# Side-chain swaps in a minibinder against extra-large guanine nucleotide-binding protein 1

The target was extra-large guanine nucleotide-binding protein 1 from Heracleum sosnowskyi, or possibly one domain of it.

Target sequence: MAEVVVGLESSLALQEKSTEWSMSVNQVPPELVIVNGKPLCQEELVELLGCPNPPRKLKPRKYWYDKSSGLWGMEGKKPCQFITPELNVGNCMWRNASNGNTNILVNDREITKPELLMMMIAGINCEGQPEFWSSPDGSFQEVGQVRVYERIWSKPRIKLLCSFLSLPIPLSSANSDKKRR

Starting binder sequence: SKNLSPEQRAQRQAIREEGKAYVKKNENYYKRFYARMKASGKSSDEELAQVKDRIQLLQEVYAKLSQ

The two are predicted to dock like this:
């Protein structure tokens, strides 16, 4: 008699845990998540959390988001993740979103010291005050130049360096990672 | 790209020097850690090799930032 009741309570507890997961996700107030200075609406939160590669451990905090590359970070901090690019979430990113003091722009954001160090080591020409466009695959192109630094994070030593500097590594830019059977 | 002002040039050099100092500090830490691992005799060859590779990476980065 008592063992059957305990078994039922354990089953109910599992169901309650599953419900709590759903309720917690649905109960996160969108307006407490601020992206590029914009408190999110419900539709933006759903898009952000429902995308293929969403932010890890999203909390009611201020974030910056580079839509062009998918870079994501807490306001005033270096990037911590690549997420899905081109989401319709938040305002336009501002120049000093990551509180960089390097005079180097990537996608109109002044990059942080760790990012600059990584680029120098990777052989990207950072003399003067260059501006770059970066792609979700980690390619860099200096504005006004034809040269493209192809997917620099594919190099094993650069991946190890990024791990040491606690910098994110780009997502695969193509779904070709799926192999045919 | 534009020429840097004297202040901006100094700032860029300060970033290099901060990076070199950070890398050297960590290189010294891992060298001491490696020495303790060897002295203990309890670490596998694989564990020793991983720490040595980390030291080598830091030495390479230091050299590049010194150019």
């Amino acid at each position: 008699m008592a063992e059957v009741v305990v078994g039922l309570e354990s089953s109910l507890a599992l169901q309650e845990k599953s419900t709590e997961w759903s309720m917690s996700v649905n109960q996160v107030p969108p307006e407490l998540v601020i992206v590029n200075g914009k408190p999110l609406c419900q539709e933006e939160l759903v898009e952000l959390l429902g995308c293929p590669n969403p932010p890890r451990k999203l909390k009611p905090r201020k974030y910056w988001y580079d839509k062009s590359s998918g870079l994501w970070g807490m306001e005033g901090k270096k990037p911590c993740q690549f997420i899905t690019p081109e989401l319709n979430v938040g305002n336009c990113m501002w120049r000093n979103a990551s509180n960089g003091n390097t005079n180097i722009l990537v996608n109109d954001r002044e990059i942080t010291k760790p990012e600059l160090l990584m680029m120098m080591i990777a052989g990207i020409n950072c003399e003067g005050q260059p501006e770059f466009w970066s792609s979700p695959d980690g390619s860099f192109q200096e504005v006004g130049q034809v040269r493209v630094y192809e997917r620099i994070w594919s190099k094993p030593r650069i991946k190890l360096l990024c791990s040491f500097l606690s910098l994110p590594i780009p997502l695969s830019s193509a779904n070709s990672d799926k192999k045919r059977r | 790209s534009k020429n840097l002002s004297p202040e901006q040039r100094a700032q860029r050099q300060a970033i290099r020097e901060e990076g070199k100092a950070y890398v050297k500090k960590n290189e010294n830490y891992y060298k001491r850690f490696y020495a303790r691992m060897k002295a203990s005799g309890k670490s596998s060859d694989e564990e020793l090799a991983q720490v040595k590779d980390r030291i080598q990476l830091l030495q390479e980065v230091y050299a590049k930032l010194s150019q």

All structures and effects on binding described here were computed, and none was tested by experiment.

## 1. R12K

With R12K, the binder was predicted to grip the target far worse than the starting design. Arg12, in the binder's first helix, had packed against target Ile104 and Met120 and hydrogen-bonded to the backbone of target Cys126 and Gly128. Lysine kept the positive charge, but no reliable bound arrangement emerged. This loop probably called for arginine's broad guanidinium group, which can donate hydrogen bonds in several directions.

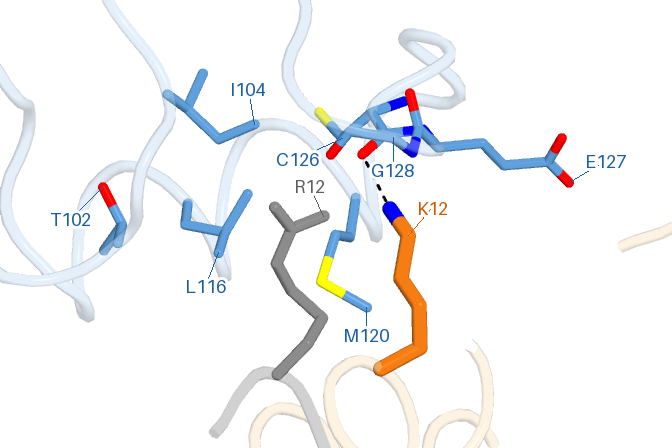
R12K near target Ile104, Met120, Cys126 and Gly128, with the old side chain gray, the new one orange and target residues blue. Each close-up shows one of several predicted models, with close polar atoms joined by dashes; the description keeps to bonds found in a majority of the models.

## 2. R54Y

R54Y weakened predicted binding relative to the parent sequence, still the starting design. Arg54, in the binder's second helix, had only grazed target Leu160 and Phe164. Tyrosine packed against Leu161 and Phe164, but the binder sat differently on the target. The ring may have found its hydrophobic partners at the expense of the overall fit.

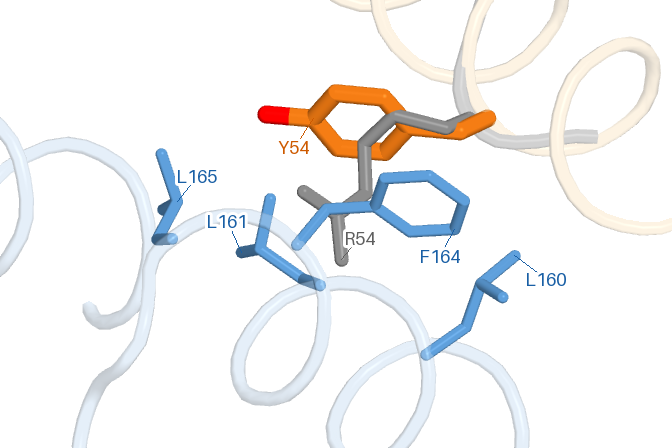
R54Y near target Leu160, Leu161 and Phe164, with the old binder superimposed on the new pose.

## 3. L4S

Computationally, the binder carrying L4S bound less well than the parent sequence. Leu4, in the binder's N-terminal loop, had rested against target Gly128 and Gln129. Serine replaced that packing with a hydrogen bond to the Gly128 backbone, and binder Ser1 stopped packing on Gln129. An exposed hydrogen bond competes with water, so it probably repaid little of the lost nonpolar contact.

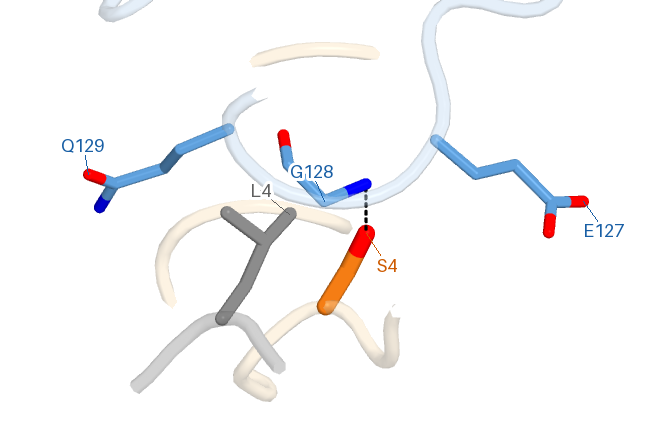
L4S beside target Glu127, Gly128 and Gln129.

## 4. R16K

With R16K, the modeled grip on the target was about the same. Arginine and lysine at this first-helix position both lay against target Met120, although binder Arg12 lost its own contact with that residue. Both side chains have a long hydrocarbon stem, which apparently sufficed here. The swap was not kept.

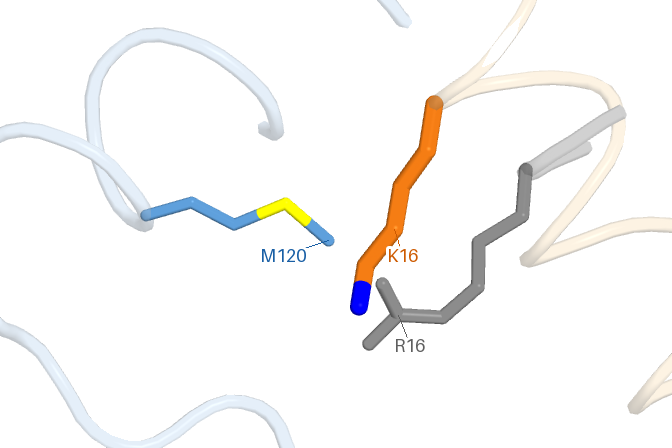
R16K beside target Met120.

## 5. Y22L

Y22L left predicted binding level with the parent sequence. Tyr22, in the binder's first helix, had packed on target Phe164, whereas leucine merely brushed Leu165. Binder Gln8, Arg12 and Ile15 also lost contacts, while binder Leu57 gained packing on target Pro156 and binder Leu58 on target Leu160. These shifts may have offset one another, and Tyr22 was retained.

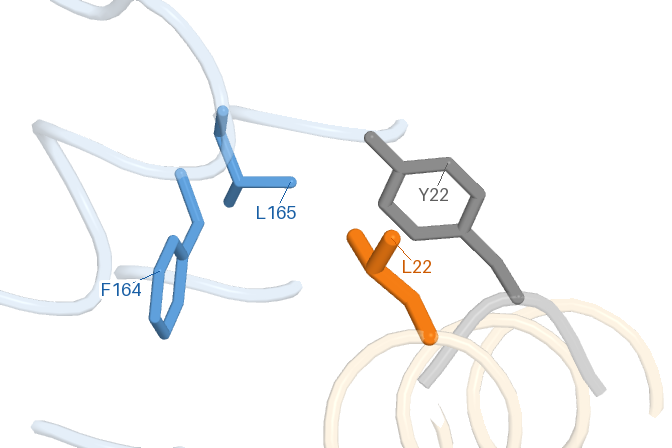
Y22L near target Phe164 and Leu165.

## 6. V61F

In the calculations, the binder carrying V61F bound far more favorably than the parent sequence. Val61, in the binder's second helix, had touched target Ile121. Phenylalanine reached Leu161 as well, spanning two helical stretches of the target.

Elsewhere, binder Asn3 gained a backbone hydrogen bond to target Gln129, binder Tyr22 bonded to the target's Phe164 backbone, and binder Leu65 packed on target Met120. Binder Glu60 lost its salt bridge to target Arg157, and binder Lys64 its hydrogen bond to the target's Ile121 backbone. The gain may therefore have reflected a resettling of the interface as much as the ring itself. This design became the parent sequence.

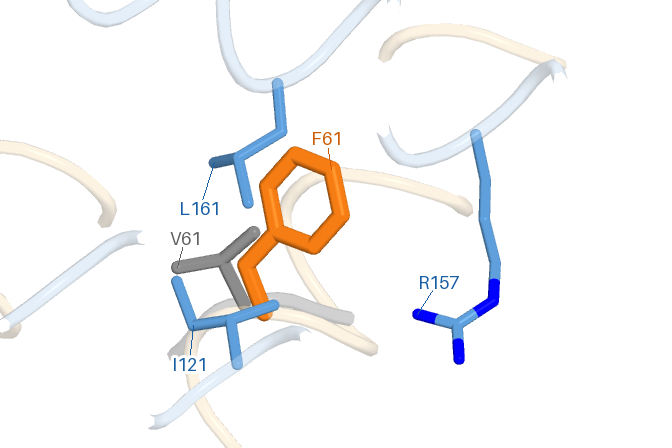
V61F among target Ile121, Arg157 and Leu161.

## 7. F61H

With F61H, the binder was expected to hold the target far more weakly. Phe61 had packed against target Ile121 and Leu161, and with histidine the complex could not be modeled with confidence. Although also aromatic, histidine has ring nitrogens that need hydrogen-bonding partners, which these two hydrocarbon side chains could not supply. Polarity was the likely problem.

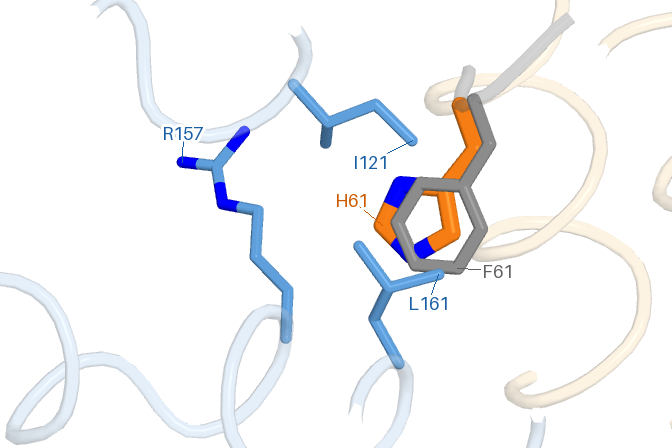
F61H among target Ile121, Arg157 and Leu161.

## 8. K64M

K64M made predicted binding deteriorate sharply from that of the parent sequence. Lys64, late in the binder's second helix, had lain against target Ile121. Methionine offered similar length without the charge, yet gave no dependable placement of the binder. The lysine's packing alone did not explain so large a loss, though its charged tip may have mattered.

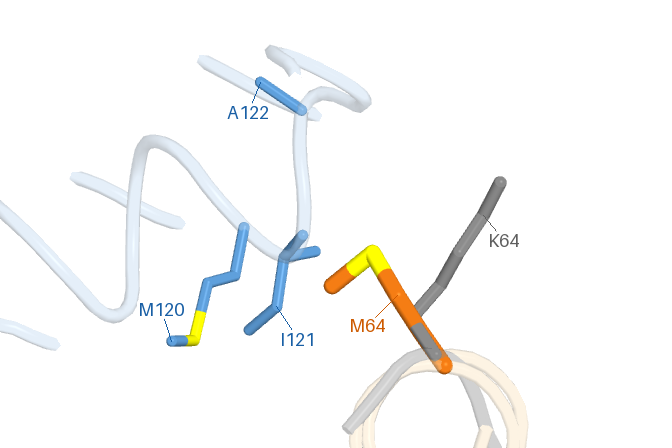
K64M near target Met120, Ile121 and Ala122, with the variant superimposed on the earlier design's pose.

## 9. F61A

Computationally, the binder carrying F61A bound comparably to the parent sequence. Alanine lost the ring's contact with target Leu161 but packed on Ile121 and Arg157. Binder Arg54 and Leu58 gained contact with target Leu160, and binder Leu57 with target Pro156, while binder Gln8, Val23 and Leu65 lost contacts.

The second helix may have settled closer around the small side chain. Bulk was evidently dispensable, and the contacts did not explain why valine, intermediate in size, had fared so much worse than phenylalanine. Phe61 stayed.

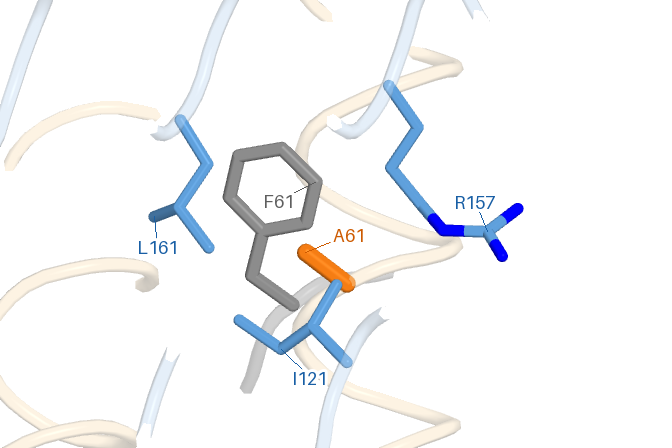
F61A among target Ile121, Arg157 and Leu161.

## 10. L57A

With L57A, the binder was predicted to grip the target better. Leu57, in the binder's second helix, had packed on target Leu160, whereas alanine sat against Arg157. Binder Asp53 regained a salt bridge to Arg157, and binder Tyr30 and Arg54 picked up packing on target Phe164 as binder Val23 lost it.

Trimming the side chain plausibly let its neighbors approach the target more closely, and alanine also suits a helix well. This design, carrying V61F+L57A, became the parent sequence.

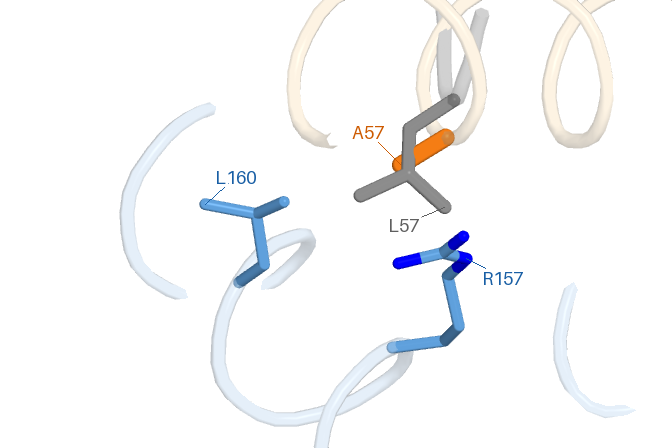
L57A beside target Arg157 and Leu160.

## 11. Y22F

After Y22F, predicted binding held steady against the parent sequence. Binder Tyr22 had packed on target Phe164 and Leu165 and hydrogen-bonded to the Phe164 backbone. Phenylalanine preserved the packing without the bond, suggesting that the hydroxyl contributed little. Together with the earlier leucine result, this pointed to a position tolerant of different hydrophobic side chains. The swap was not adopted.

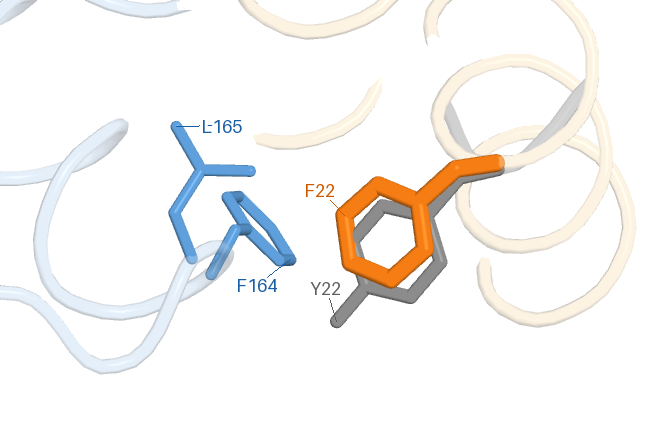
Y22F beside target Phe164 and Leu165.

## 12. R12S

As modeled, the binder carrying R12S bound far less favorably than the parent sequence. In that parent, Arg12 hydrogen-bonded to the backbone of target Thr102, Cys126 and Gly128 and packed on Ile104 and Met120. Serine made no consistent contact with the target.

Binder Asn3 and Leu4 also lost their interactions with target Gln129, and binder Gln8 its packing on target Asn103, although binder Glu18 gained packing on target Lys113. Since neither lysine nor serine could replace it, arginine appeared to anchor this end of the binder through both its reach and its hydrogen-bonding geometry.

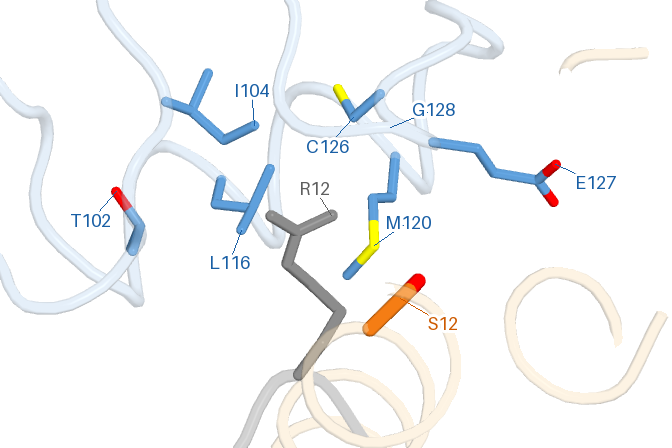
R12S near target Thr102, Ile104, Met120, Cys126 and Gly128.

## 13. K64R

With K64R, the expected grip on the target was essentially unchanged. Arginine at this binder position packed on target Ile121 just as lysine had. Set beside the methionine result, this suggested a preference for a positively charged or strongly polar tip, although no salt bridge accounted for it. Lys64 was retained.

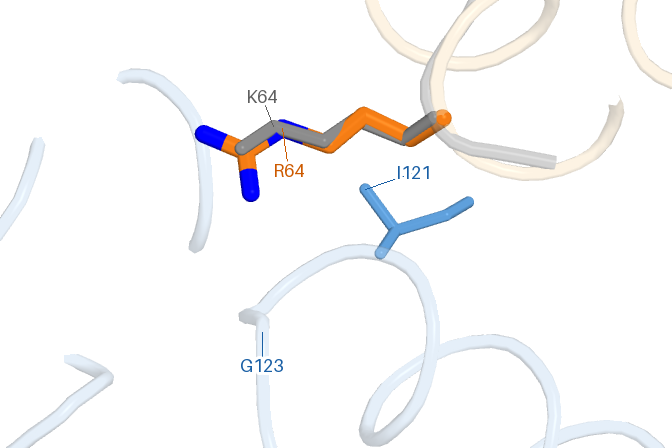
K64R near target Ile121 and Gly123.

## 14. K2S

K2S kept computed binding close to that of the parent sequence. Lys2, in the binder's N-terminal loop, had made only glancing contact with target Gly128 and Gln129. Serine hydrogen-bonded to Gln129 both backbone to backbone and through a further bond. At a presumably mobile, water-exposed chain end, such bonds may have offered little net gain, and the swap was left out.

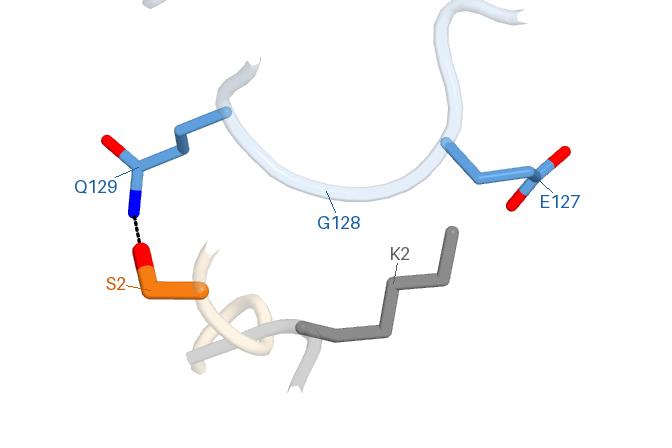
K2S beside target Glu127, Gly128 and Gln129.

## 15. E60L

Computationally, the binder carrying E60L bound about as well as the parent sequence. In the current parent, second-helix Glu60 packed on target Arg157 and again formed a salt bridge with it. Leucine scarcely reached that residue. The ion pair seemed expendable, perhaps because binder Asp53 also paired with Arg157. Glu60 stayed in place.

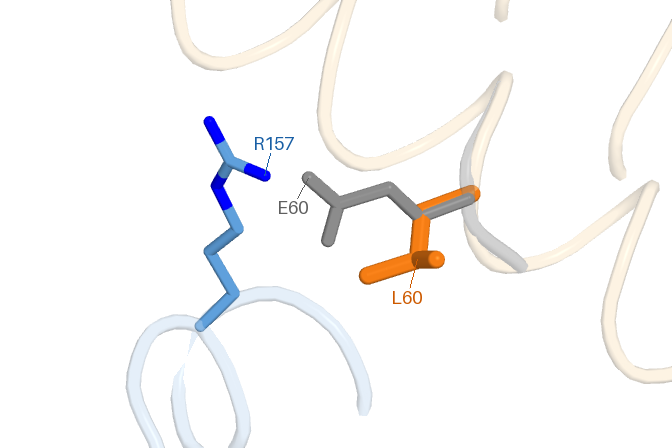
E60L beside target Arg157.

## 16. N26F

With N26F, the binder was predicted to hold the target about equally well. Both asparagine and phenylalanine at this first-helix position packed on target Phe164, but with the new ring present, binder Tyr22 lost its packing there. One aromatic contact seemed simply to have replaced another, and the swap was not carried forward.

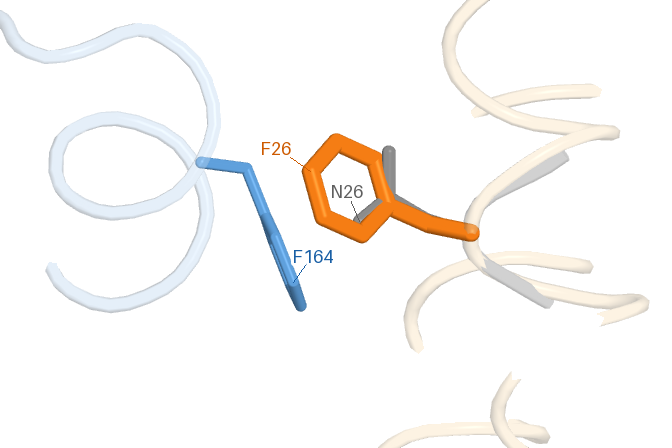
N26F beside target Phe164.

## 17. G19Y

G19Y caused a large drop in predicted binding relative to the parent sequence. Gly19, in the binder's first helix, had been just within reach of target Leu117. With tyrosine, no convincing bound structure was obtained. The slight contact of glycine probably marked a close approach between helices, with too little room for a large ring.

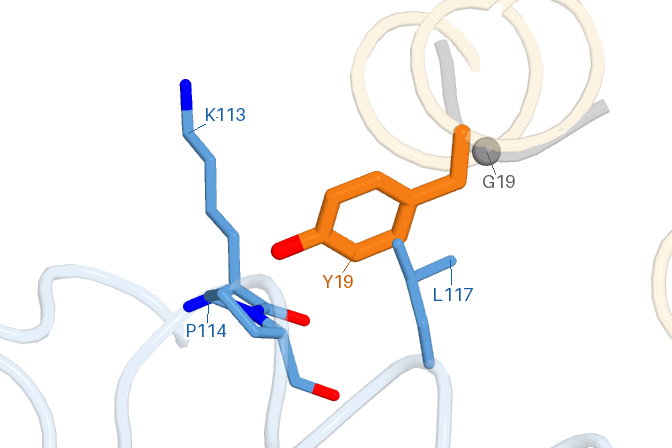
G19Y near target Lys113, Pro114 and Leu117, with the variant superimposed on the earlier design's pose.

## The best design and what the target favored

The best design overall was V61F+L57A. Its predicted binding was far better than that of the starting design, and its interface was modeled with confidence.

Final binder sequence: SKNLSPEQRAQRQAIREEGKAYVKKNENYYKRFYARMKASGKSSDEELAQVKDRIQALQEFYAKLSQ

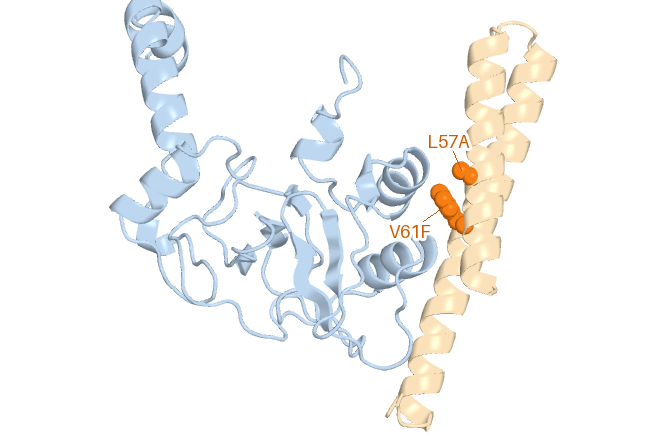
The whole final complex, with the target pale blue, the binder pale orange and the side chains that differ from the start shown as orange spheres.

At the target's loops, the predictions favored arginine at binder position 12, bonded to the backbone of target Thr102, Cys126 and Gly128, and leucine over serine at binder position 4, against target Gly128 and Gln129. On the helix bearing target Leu117, Met120 and Ile121, the models placed nonpolar binder Ile15 and Leu65, though neither was varied. Lysine and arginine served equally at binder positions 16 and 64.

Between target Ile121 and Leu161, the predictions favored phenylalanine or alanine at binder position 61, with alanine at 57 beside target Arg157. Binder Asp53 and Glu60 paired with that arginine, although Glu60 was replaceable. Target Phe164 was surrounded by binder Tyr22, Asn26, Tyr30, Arg54, Leu58 and Phe61, and extra aromatic bulk there brought no predicted gain at 26 and a loss at 54.

The calculations weighed most heavily against replacing binder Arg12, placing a polar ring at 61, exchanging the charged residue at 64 for methionine, and crowding Gly19 with a large side chain.